# Reading a Greasy Groove with an Acidic Rim: Nanobody Design Notes

The target was a DUF6894 family protein from Sphingomonas, and the sequence shown may be only one domain of it. The binder was a nanobody, a single antibody domain that reaches its target mainly through three loops, CDR1 to CDR3. Residues are numbered sequentially along each chain shown, not by an antibody scheme.

Target sequence: MERPPADVFFDAMPRFYIHLENGEGVLEDEVGRDCADEQAARKEAVCAGADIIADELKGGFSSVTVTLVIEDQDHVRLMQVPMTASIT

Starting nanobody: EVQLVESGGGLVQAGGSLRLSCAASGSISNVYNSRWYRQAPGKQRELVASIYSGGSTYYVDSVKGRFTISRDNAENTLYLQMNSLKPEDTAVYYCWDFALGGGFRRYWGQGTQVTVSS

Co-folded model of the target and the binder:
């Protein structure tokens, strides 16, 4: 007995938008990326924030704060990921 | 693969000026910040200047007041205006972008030589 076809023949991964906020404003992600779910999108945002922080610290800044804002494909805000680092 | 391409380097006498340009070989969207780095022979690469998408800038102390970083968003081109050049500014200059488009990627240029003679 064959398994019936799924209700959706093409599994599309959800699209998420990951915006960047800092003390100077918001850089909006106009392109987005496909992630398996909200937790995958959060992991990607954390990785991006870590890269930003690393680059800023290597550039001589001693304190860095950025916030990643994750929206779904309808631009509904799902979560914020505030990230900070400092060298004391 | 998108690459950054510098131009405008060359030989100049001390006290002179050069304007470096950096353009992408393709489309880069949502640039968060752009930087110029430089590397003199036998030395580590150092940050020279940064510009962020909101317009704020940072300069290393040795170039403040002499160098100006700017970005033309319509032409997607990064500039470094270098005035009052000194022999110690001699280096290969690299442009660098960090962009949210394409998955939070760093882009590097190949470098352009700047030589300041005394």
């Amino acid at each position: 007995m064959e398994r019936p076809p799924a209700d959706v023949f093409f599994d599309a991964m959800p699209r998420f938008y990951i915006h960047l906020e800092n003390g100077e404003g918001v850089l909006e992600d106009e392109v987005g990326r496909d992630c398996a779910d909200e937790q995958a999108a959060r992991k990607e945002a954390v990785c991006a924030g870590a890269d930003i922080i690393a680059d800023e610290l290597k550039g001589g800044f001693s304190s860095v704060t950025v916030t990643l804002v994750i929206e779904d494909q309808d631009h509904v805000r799902l979560m914020q990921v505030p990230m900070t680092a400092s060298i004391t | 693969e998108v690459q950054l391409v510098e131009s405008g380097g060359g030989l100049v006498q001390a006290g002179g000026s050069l304007r470096l340009s950096c353009a992408a070989s393709g489309s880069i969207s949502n640039v968060y910040n752009s930087r110029w780095y430089r590397q003199a022979p036998g030395k580590q690469r150092e940050l020279v200047a940064s510009i962020y998408s909101g317009g704020s800038t940072y300069y290393v102390d040795s170039v403040k007041g002499r160098f100006t970083i700017s970005r033309d968003n319509a032409e997607n081109t990064l500039y470094l205006q270098m005035n009052s050049l000194k022999p110690e500014d001699t280096a290969v200059y690299y442009c660098w972008d960090f962009a949210l488009g394409g998955g939070f990627r760093r882009y590097w240029g190949q470098g352009t030589q700047v030589t300041v003679s005394s």

The site posed a mixed chemical problem. Target residues Ile18, Leu20, Leu27 and Ile52 offered a nonpolar surface, which rewards greasy or aromatic side chains. Around it lay acids, among them Glu28, Glu30, Asp51, Asp55 and Glu56, which suit hydrogen bonds and positive charge. Phe61 gave a separate aromatic contact point near CDR2. A good binder had to satisfy all of these at once.

Every structure and every verdict on binding here was computed; nothing was measured. Each mutant was compared with the parent, meaning the best design so far. Try to guess each result from the heading before reading on.

## 1. Y32V, N33Y, R35K, F104L

Now, when it came to Y32V, N33Y, R35K and F104L together, binding to the target was predicted to get worse. In the parent, Tyr32 in CDR1 lay against target Leu20, Leu27 and Ile52 and hydrogen-bonded to Asn22. Asn33 and Arg35 engaged target Glu56, and Phe104 in CDR3 covered Ile18, Arg33 and Ala48. No reliable placement was obtained for the mutant. Losing two aromatic rings from a nonpolar site may have contributed, but the substitutions cannot be separated. The parent stayed.

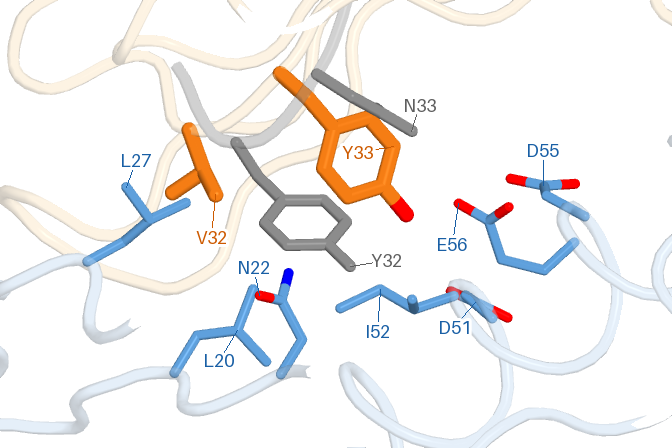
Y32V and N33Y in close-up, with the old side chains gray, the new ones orange, and target residues including Leu20, Leu27, Ile52 and Glu56 blue. Throughout, dashed lines are the polar contacts of just the one model drawn; the text follows the consensus of the predictions, so the two can differ.

## 2. S50T

For this binder, the substitution S50T was predicted to be binding-neutral. Ser50, in CDR2, had no steady contact with the target, and neither did Thr50. Adding one methyl group to a small polar side chain that touched nothing would be expected to change little. The parent was kept.

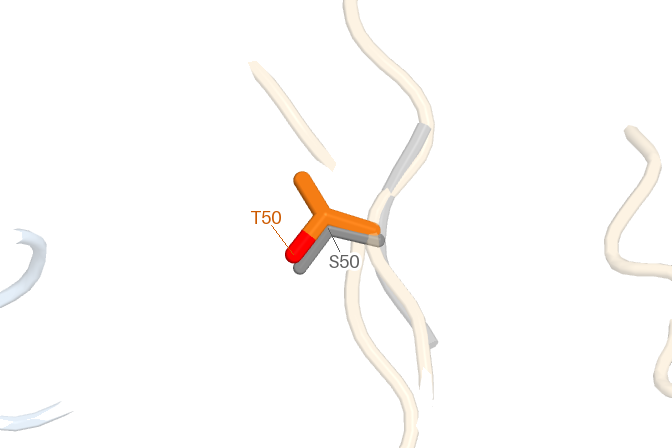
S50T in close-up, with no target residue close enough to be drawn.

## 3. Y32F, F98L, L100I, R106F

The set Y32F, F98L, L100I and R106F was evaluated for its effect on binding to the target, and the predicted call was unfavorable. Tyr32 had combined nonpolar contact with a hydrogen bond to target Asn22. Phe98 touched Asp51 and Ile52, Leu100 touched Leu20 and Leu27, and Arg106 formed salt bridges with Asp51 and Asp55. The mutant's own contacts could not be read with confidence. R106F removed a positive charge facing acids, a plausible but unisolated cause. The parent was unchanged.

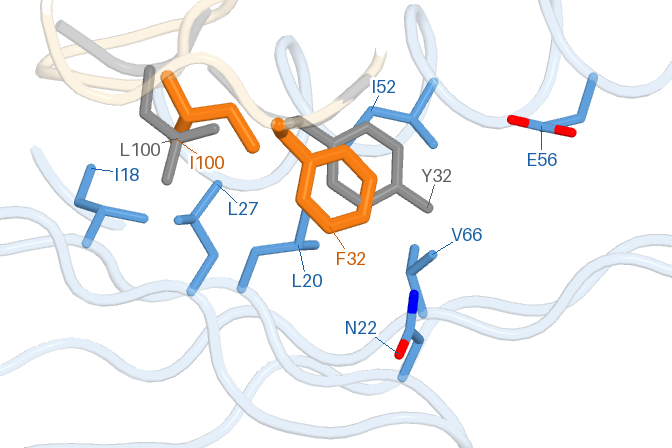
Y32F and L100I, with the variant laid onto the earlier design's pose, near target residues including Leu20, Asn22, Leu27 and Ile52.

## 4. S29K, N30G, G54K, G103D

When S29K, N30G, G54K and G103D were introduced into the parent, binding to the target was predicted to be weakened. Asn30 in CDR1 had hydrogen-bonded to the backbone of target Glu28, something glycine, with no side chain, could not do. Ser29, Gly54 and Gly103 had made only slight contact, with Val31, Glu24 and Arg33 of the target. The mutant had no trustworthy pose, so the lost hydrogen bond is only a possible reason. The parent remained.

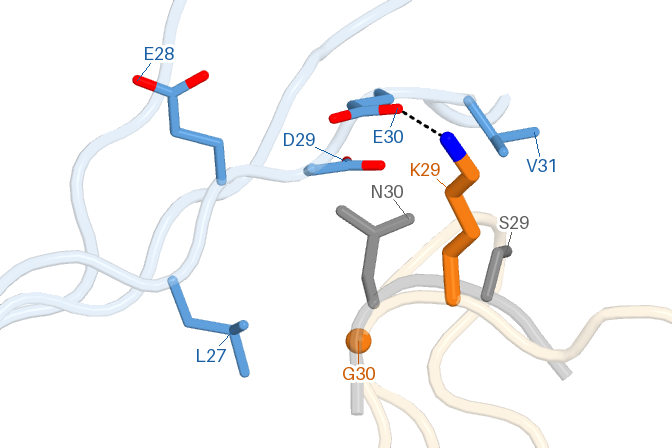
S29K and N30G in close-up, near target residues Leu27, Glu28, Asp29, Glu30 and Val31.

## 5. S29Y, R35E, F98Y, F104R

Now, when it came to S29Y, R35E, F98Y and F104R, binding to the target was predicted to get worse. Arg35 had formed a salt bridge with target Glu56 and a hydrogen bond to the backbone of Asp55. Phe98 and Phe104 had supplied aromatic contact with Ile52 and Ile18, among others. The new interface could not be modelled dependably. R35E placed a negative charge in an acidic neighborhood, where repulsion would be expected, though the other changes may have mattered too. The parent stayed in place.

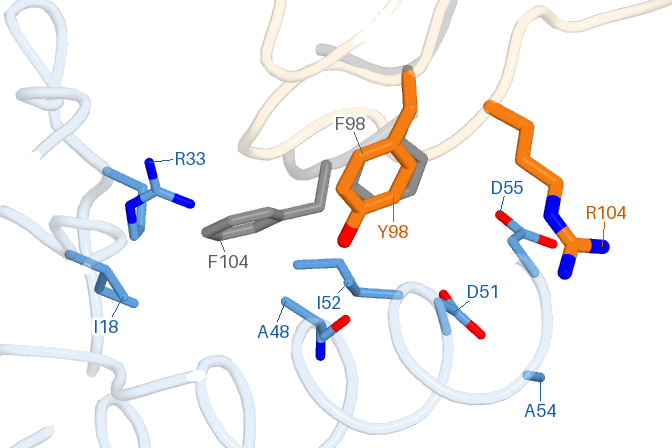
F98Y and F104R, with the variant laid onto the earlier design's pose, near target residues including Ile18, Arg33, Asp51, Ile52 and Asp55.

## 6. V31A

For this binder, V31A was predicted to hinder binding. Val31, in CDR1, had only grazed target Leu27. Alanine is smaller and offers less nonpolar surface, but so light a contact hardly explains the result, and the mutant's pose was too uncertain to add detail. Because this was a single substitution, the predicted loss does belong to it. The parent was retained.

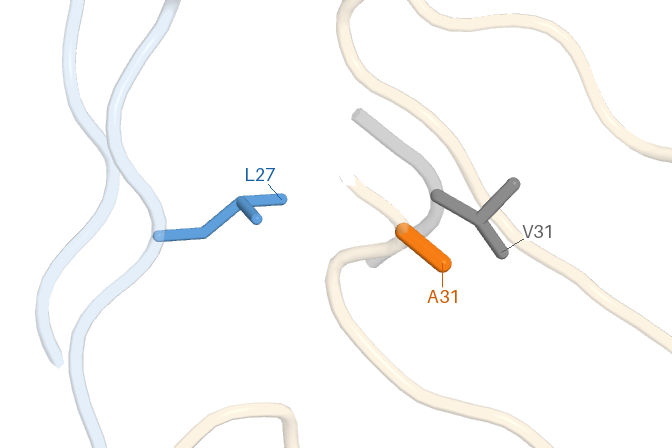
V31A in close-up, near target residue Leu27.

## 7. N30R, G54A, S56Q, L100P

The set N30R, G54A, S56Q and L100P was evaluated for its effect on binding to the target, and the predicted call was unfavorable. The parent's Asn30 and Ser56 hydrogen-bonded to target Glu28 (through its backbone) and Glu24, while Leu100 lay against Leu20 and Leu27. Where the new side chains sat could not be settled. Proline restricts a loop's backbone, so L100P may have disturbed CDR3, but nothing here isolates it. The parent did not change.

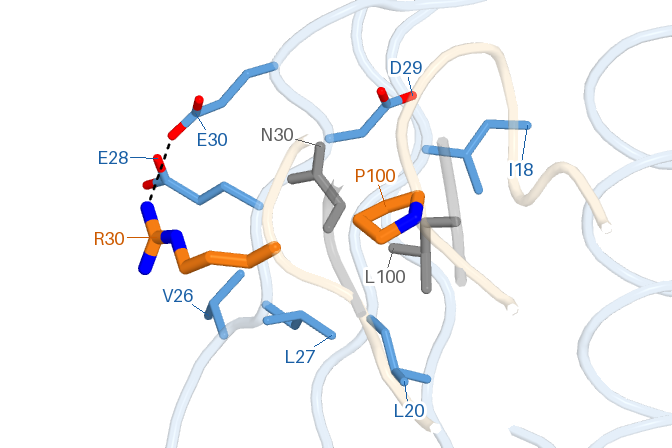
N30R and L100P in close-up, near target residues including Leu20, Leu27, Glu28 and Glu30.

## 8. N30S

When N30S was introduced into the parent, binding to the target was predicted to be improved. Ser30 kept the hydrogen bond to the backbone of target Glu28 and also touched Leu27. The binder's Ser53 gained contact with Leu27 as well, while Tyr32 lost its hydrogen bond to Asn22. The added contact with Leu27 may have outweighed that loss. N30S was carried forward, making this mutant the new parent.

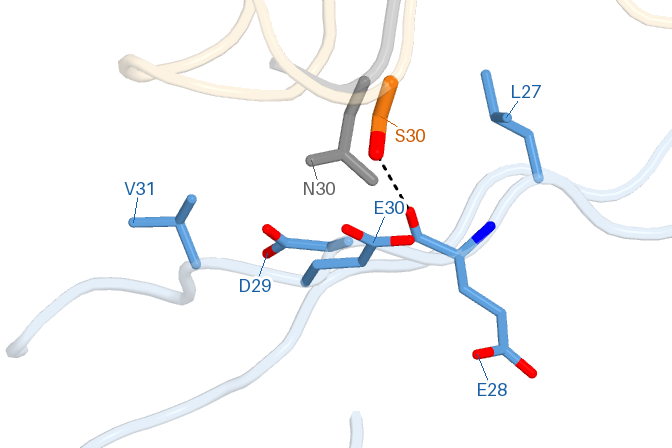
N30S in close-up, near target residues Leu27, Glu28, Asp29, Glu30 and Val31.

## 9. S30N, S56E, L100I, F104Y

Now, when it came to S30N, S56E, L100I and F104Y, binding to the target was predicted to get far better. Asn30 kept the contacts of Ser30 and added a hydrogen bond to target Glu30. Ile100 held the same neighbors as Leu100, and the binder's Glu56 had no steady contact. Tyr104 still touched Ile18, Ala48 and Leu68, reached Ile52, and hydrogen-bonded to the backbone of Ile18. Tyrosine pairs an aromatic ring with a polar hydroxyl, which may suit this spot, though the gain belongs to the whole set. All of these substitutions were carried into the new parent.

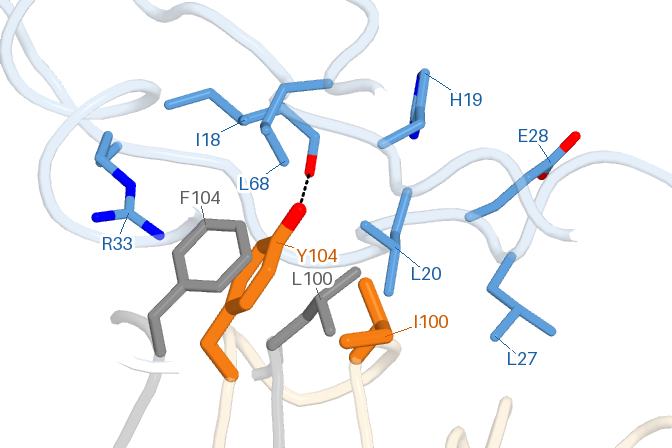
L100I and F104Y in close-up, near target residues including Ile18, Leu20, Leu27 and Leu68.

## 10. Y32V, N33L, Y52T, Y104F

For this binder, Y32V, N33L, Y52T and Y104F together were predicted to hinder binding. Val32 kept Leu20 and Leu27 but lost Ile52. Asn33 and Tyr52 had each hydrogen-bonded to target Glu56, and neither replacement did. Phe104 lost the hydrogen bond to the backbone of Ile18. Arg35 gained a salt bridge with Asp55, evidently not enough to compensate. Nonpolar replacements that left an acid without its hydrogen bonds fit the result. The parent stood.

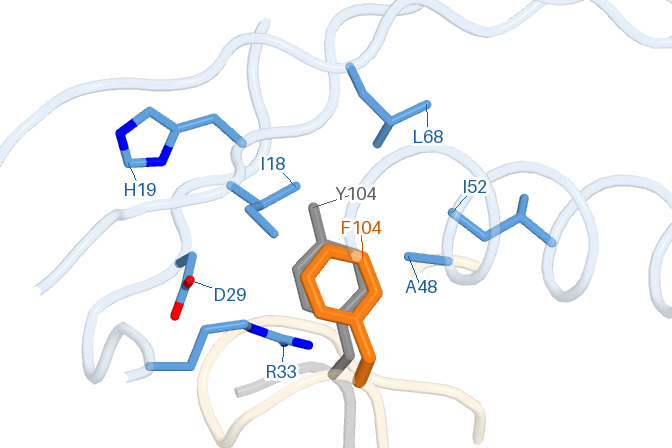
Y104F in close-up, near target residues including Ile18, Arg33, Ala48, Ile52 and Leu68.

## 11. N30S, Y32N, Y58R, Y104V

The set N30S, Y32N, Y58R and Y104V was evaluated for its effect on binding to the target, and the predicted call was strongly unfavorable. Tyr32 and Tyr104 had both served the nonpolar surface, and Tyr58 in CDR2 had met Phe61. The mutant's binding pose was not dependable. Asn32 would be a small, polar substitute against Leu20, Leu27 and Ile52, a likely but unproven part of the loss. The parent was kept.

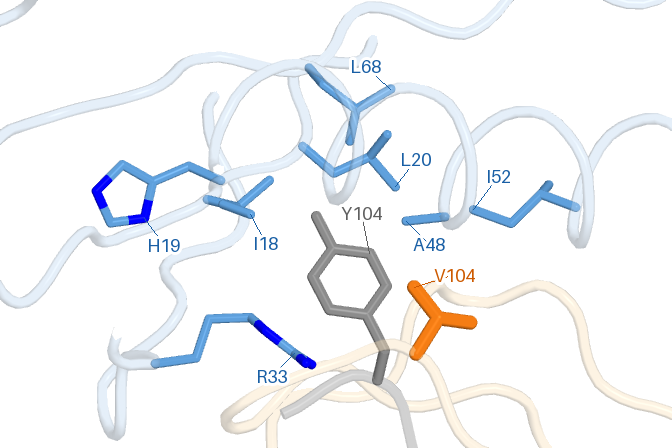
Y104V in close-up, near target residues including Ile18, Leu20, Ala48, Ile52 and Leu68.

## 12. S50T, Y52V, S53T, Y58Q

When S50T, Y52V, S53T and Y58Q were introduced into the parent, binding to the target was predicted to be improved. Thr50 now touched Phe61, Val52 still did, and Gln58 met both Gly60 and Phe61. Tyr52's hydrogen bond to target Glu56 was lost, but Tyr32 made one instead. Thr53 lost the hydrogen bond to Asn22. Fuller contact around Phe61 may have helped, without showing which substitution mattered. All of them were carried into the new parent.

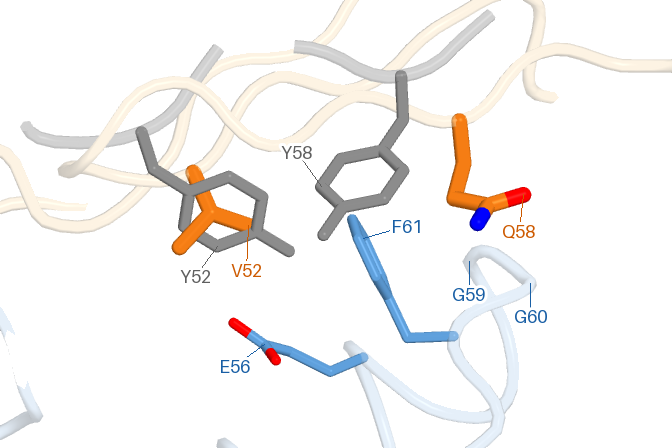
Y52V and Y58Q in close-up, near target residues Glu56, Gly59, Gly60 and Phe61.

## 13. S29G, Y32W, I100L, G103D

Now, when it came to S29G, Y32W, I100L and G103D, binding to the target was predicted to get far worse. Trp32 kept its hydrogen bond to target Glu56 and most of its nonpolar contacts. Elsewhere, Gly29 lost a hydrogen bond to Glu30, Leu100 lost Leu20, Tyr104 lost Ile18, and the backbone bond between the binder's Gly101 and target Glu30 disappeared. These losses fit a disturbed CDR3, but cannot be assigned to one substitution. The parent stayed.

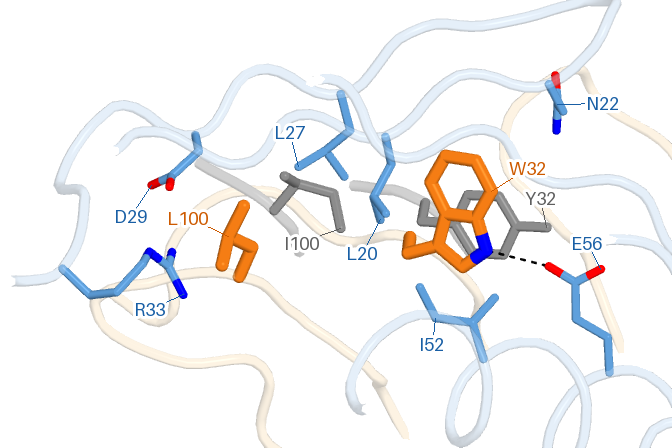
Y32W and I100L in close-up, near target residues including Leu20, Leu27, Ile52 and Glu56.

## 14. Y104F

For this binder, Y104F was predicted to hinder binding. Phe104 kept its contact with Ile18, Ala48 and Ile52 and even gained Leu68, but the hydrogen bond to the backbone of Ile18 was gone. The two side chains differ only by a hydroxyl group, so the loss of that polar partner is the natural inference. This single substitution isolated the effect at position 104. The parent was retained.

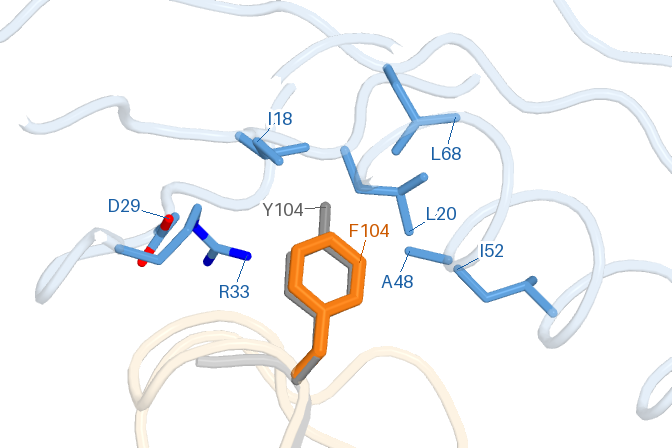
Y104F in close-up, near target residues including Ile18, Ala48, Ile52 and Leu68.

## 15. G54S

The substitution G54S was evaluated for its effect on binding to the target, and the predicted call was neutral. Both Gly54 and Ser54, in CDR2, made only slight contact with target Glu24. Thr53 gained a hydrogen bond to Asn22, with no clear benefit to the prediction. A small side chain at the edge of the interface would be expected to matter little. The parent remained.

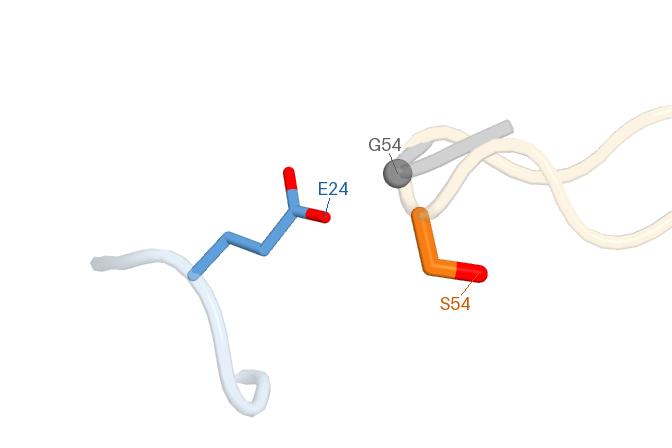
G54S in close-up, near target residue Glu24.

## 16. E56S, Q58Y, G102Y, Y104F

When E56S, Q58Y, G102Y and Y104F were introduced into the parent, binding to the target was predicted to be greatly weakened. Ser56 and Tyr58 kept their contact with Phe61, and Tyr102 gained Glu30. Phe104 again lacked the hydrogen bond to the backbone of Ile18, and it lost Ile52. Y104F alone had been predicted to hurt, so it probably contributed, but the remaining contacts do not explain the larger drop. The parent was unchanged.

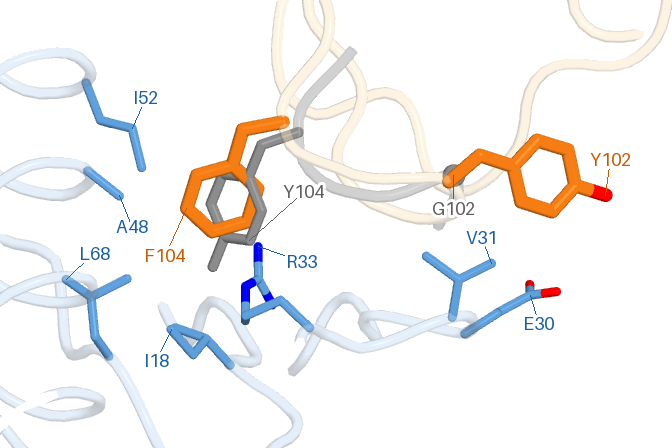
G102Y and Y104F in close-up, near target residues including Ile18, Glu30, Ala48, Ile52 and Leu68.

## 17. S29N, N30E, Y32T, F98M

Now, when it came to S29N, N30E, Y32T and F98M, binding to the target was predicted to get far worse. Tyr32 had spanned Leu20, Leu27, Ile52 and Val66 while hydrogen-bonding to target Glu56, and threonine is much smaller. N30E also put an acid near target Glu28 and Glu30, where repulsion would be expected. With no reliable pose, neither reason could be confirmed. The parent stood.

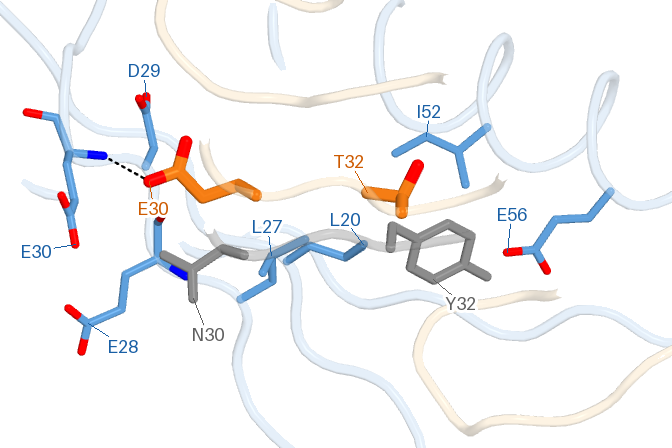
N30E and Y32T in close-up, near target residues including Leu20, Leu27, Glu28, Glu30 and Glu56.

## 18. N30S, Q58Y, I100L, Y104F

For this binder, N30S, Q58Y, I100L and Y104F together were predicted to hinder binding strongly. Ser30 had looked favorable in an earlier parent, and Leu100 and Tyr58 had both belonged to earlier parents. Y104F again removed a hydroxyl that had a polar partner, which may have contributed. The mutant's placement was too uncertain to explain the size of the loss. The parent was kept.

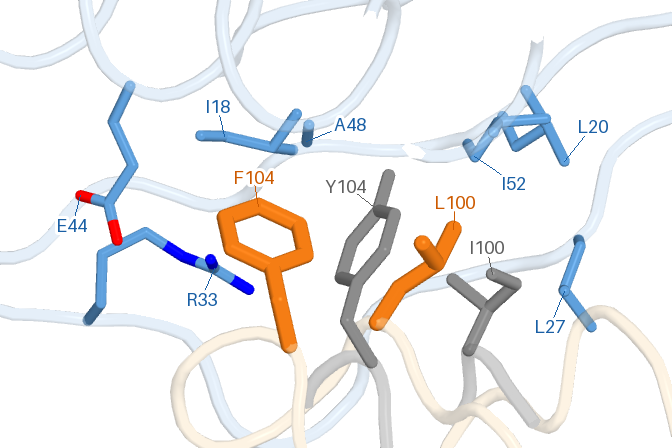
I100L and Y104F in close-up, near target residues including Ile18, Leu20, Leu27, Ala48 and Ile52.

## The overall best design

The best design was the mutant that combined S50T, Y52V, S53T and Y58Q with the earlier S56E, L100I and F104Y. Position 30 had returned to its original Asn. Overall, it was predicted to bind far better than the starting nanobody.

Final nanobody: EVQLVESGGGLVQAGGSLRLSCAASGSISNVYNSRWYRQAPGKQRELVATIVTGGETQYVDSVKGRFTISRDNAENTLYLQMNSLKPEDTAVYYCWDFAIGGGYRRYWGQGTQVTVSS

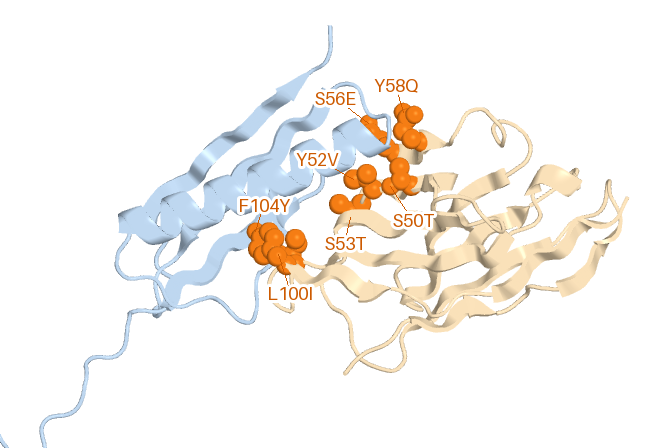
The whole final complex, with the target pale blue, the binder pale orange, and the side chains that differ from the start shown as orange spheres.

## What this target wants from a binder

The predictions favored an aromatic side chain with a hydroxyl at binder position 104. Tyrosine there covered Ile18, Ala48 and Ile52 and hydrogen-bonded to the backbone of Ile18. Phenylalanine was predicted to be worse even on its own, while leucine, arginine and valine appeared only in losing sets.

The nonpolar center was served by Tyr32, Phe98 and Ile100, which met Leu20, Leu27 and Ile52 between them. Every replacement of Tyr32 or Phe98 came in a losing set, so keeping them is prudent rather than proven. Leucine and isoleucine both served at position 100, and their ranking was never isolated.

Position 30 favored a small polar side chain that could hydrogen-bond to the backbone of Glu28. Both asparagine and serine did this, and which was preferred seemed to depend on the parent. Glycine, arginine and glutamate there appeared only in losing sets. Val31 was worth keeping, although its contacts do not say why.

Around Phe61, the final design used Thr50, Val52, Glu56 and Gln58, a combination favored as a group. Arg35 and Arg106 faced the target's acids, and replacing either coincided with predicted losses, again only in sets. The predictions therefore advise against giving up those positive charges, placing new acids beside Glu28 and Glu30, or shrinking the side chains over the nonpolar center. Whether these lessons hold for real binding remains to be tested.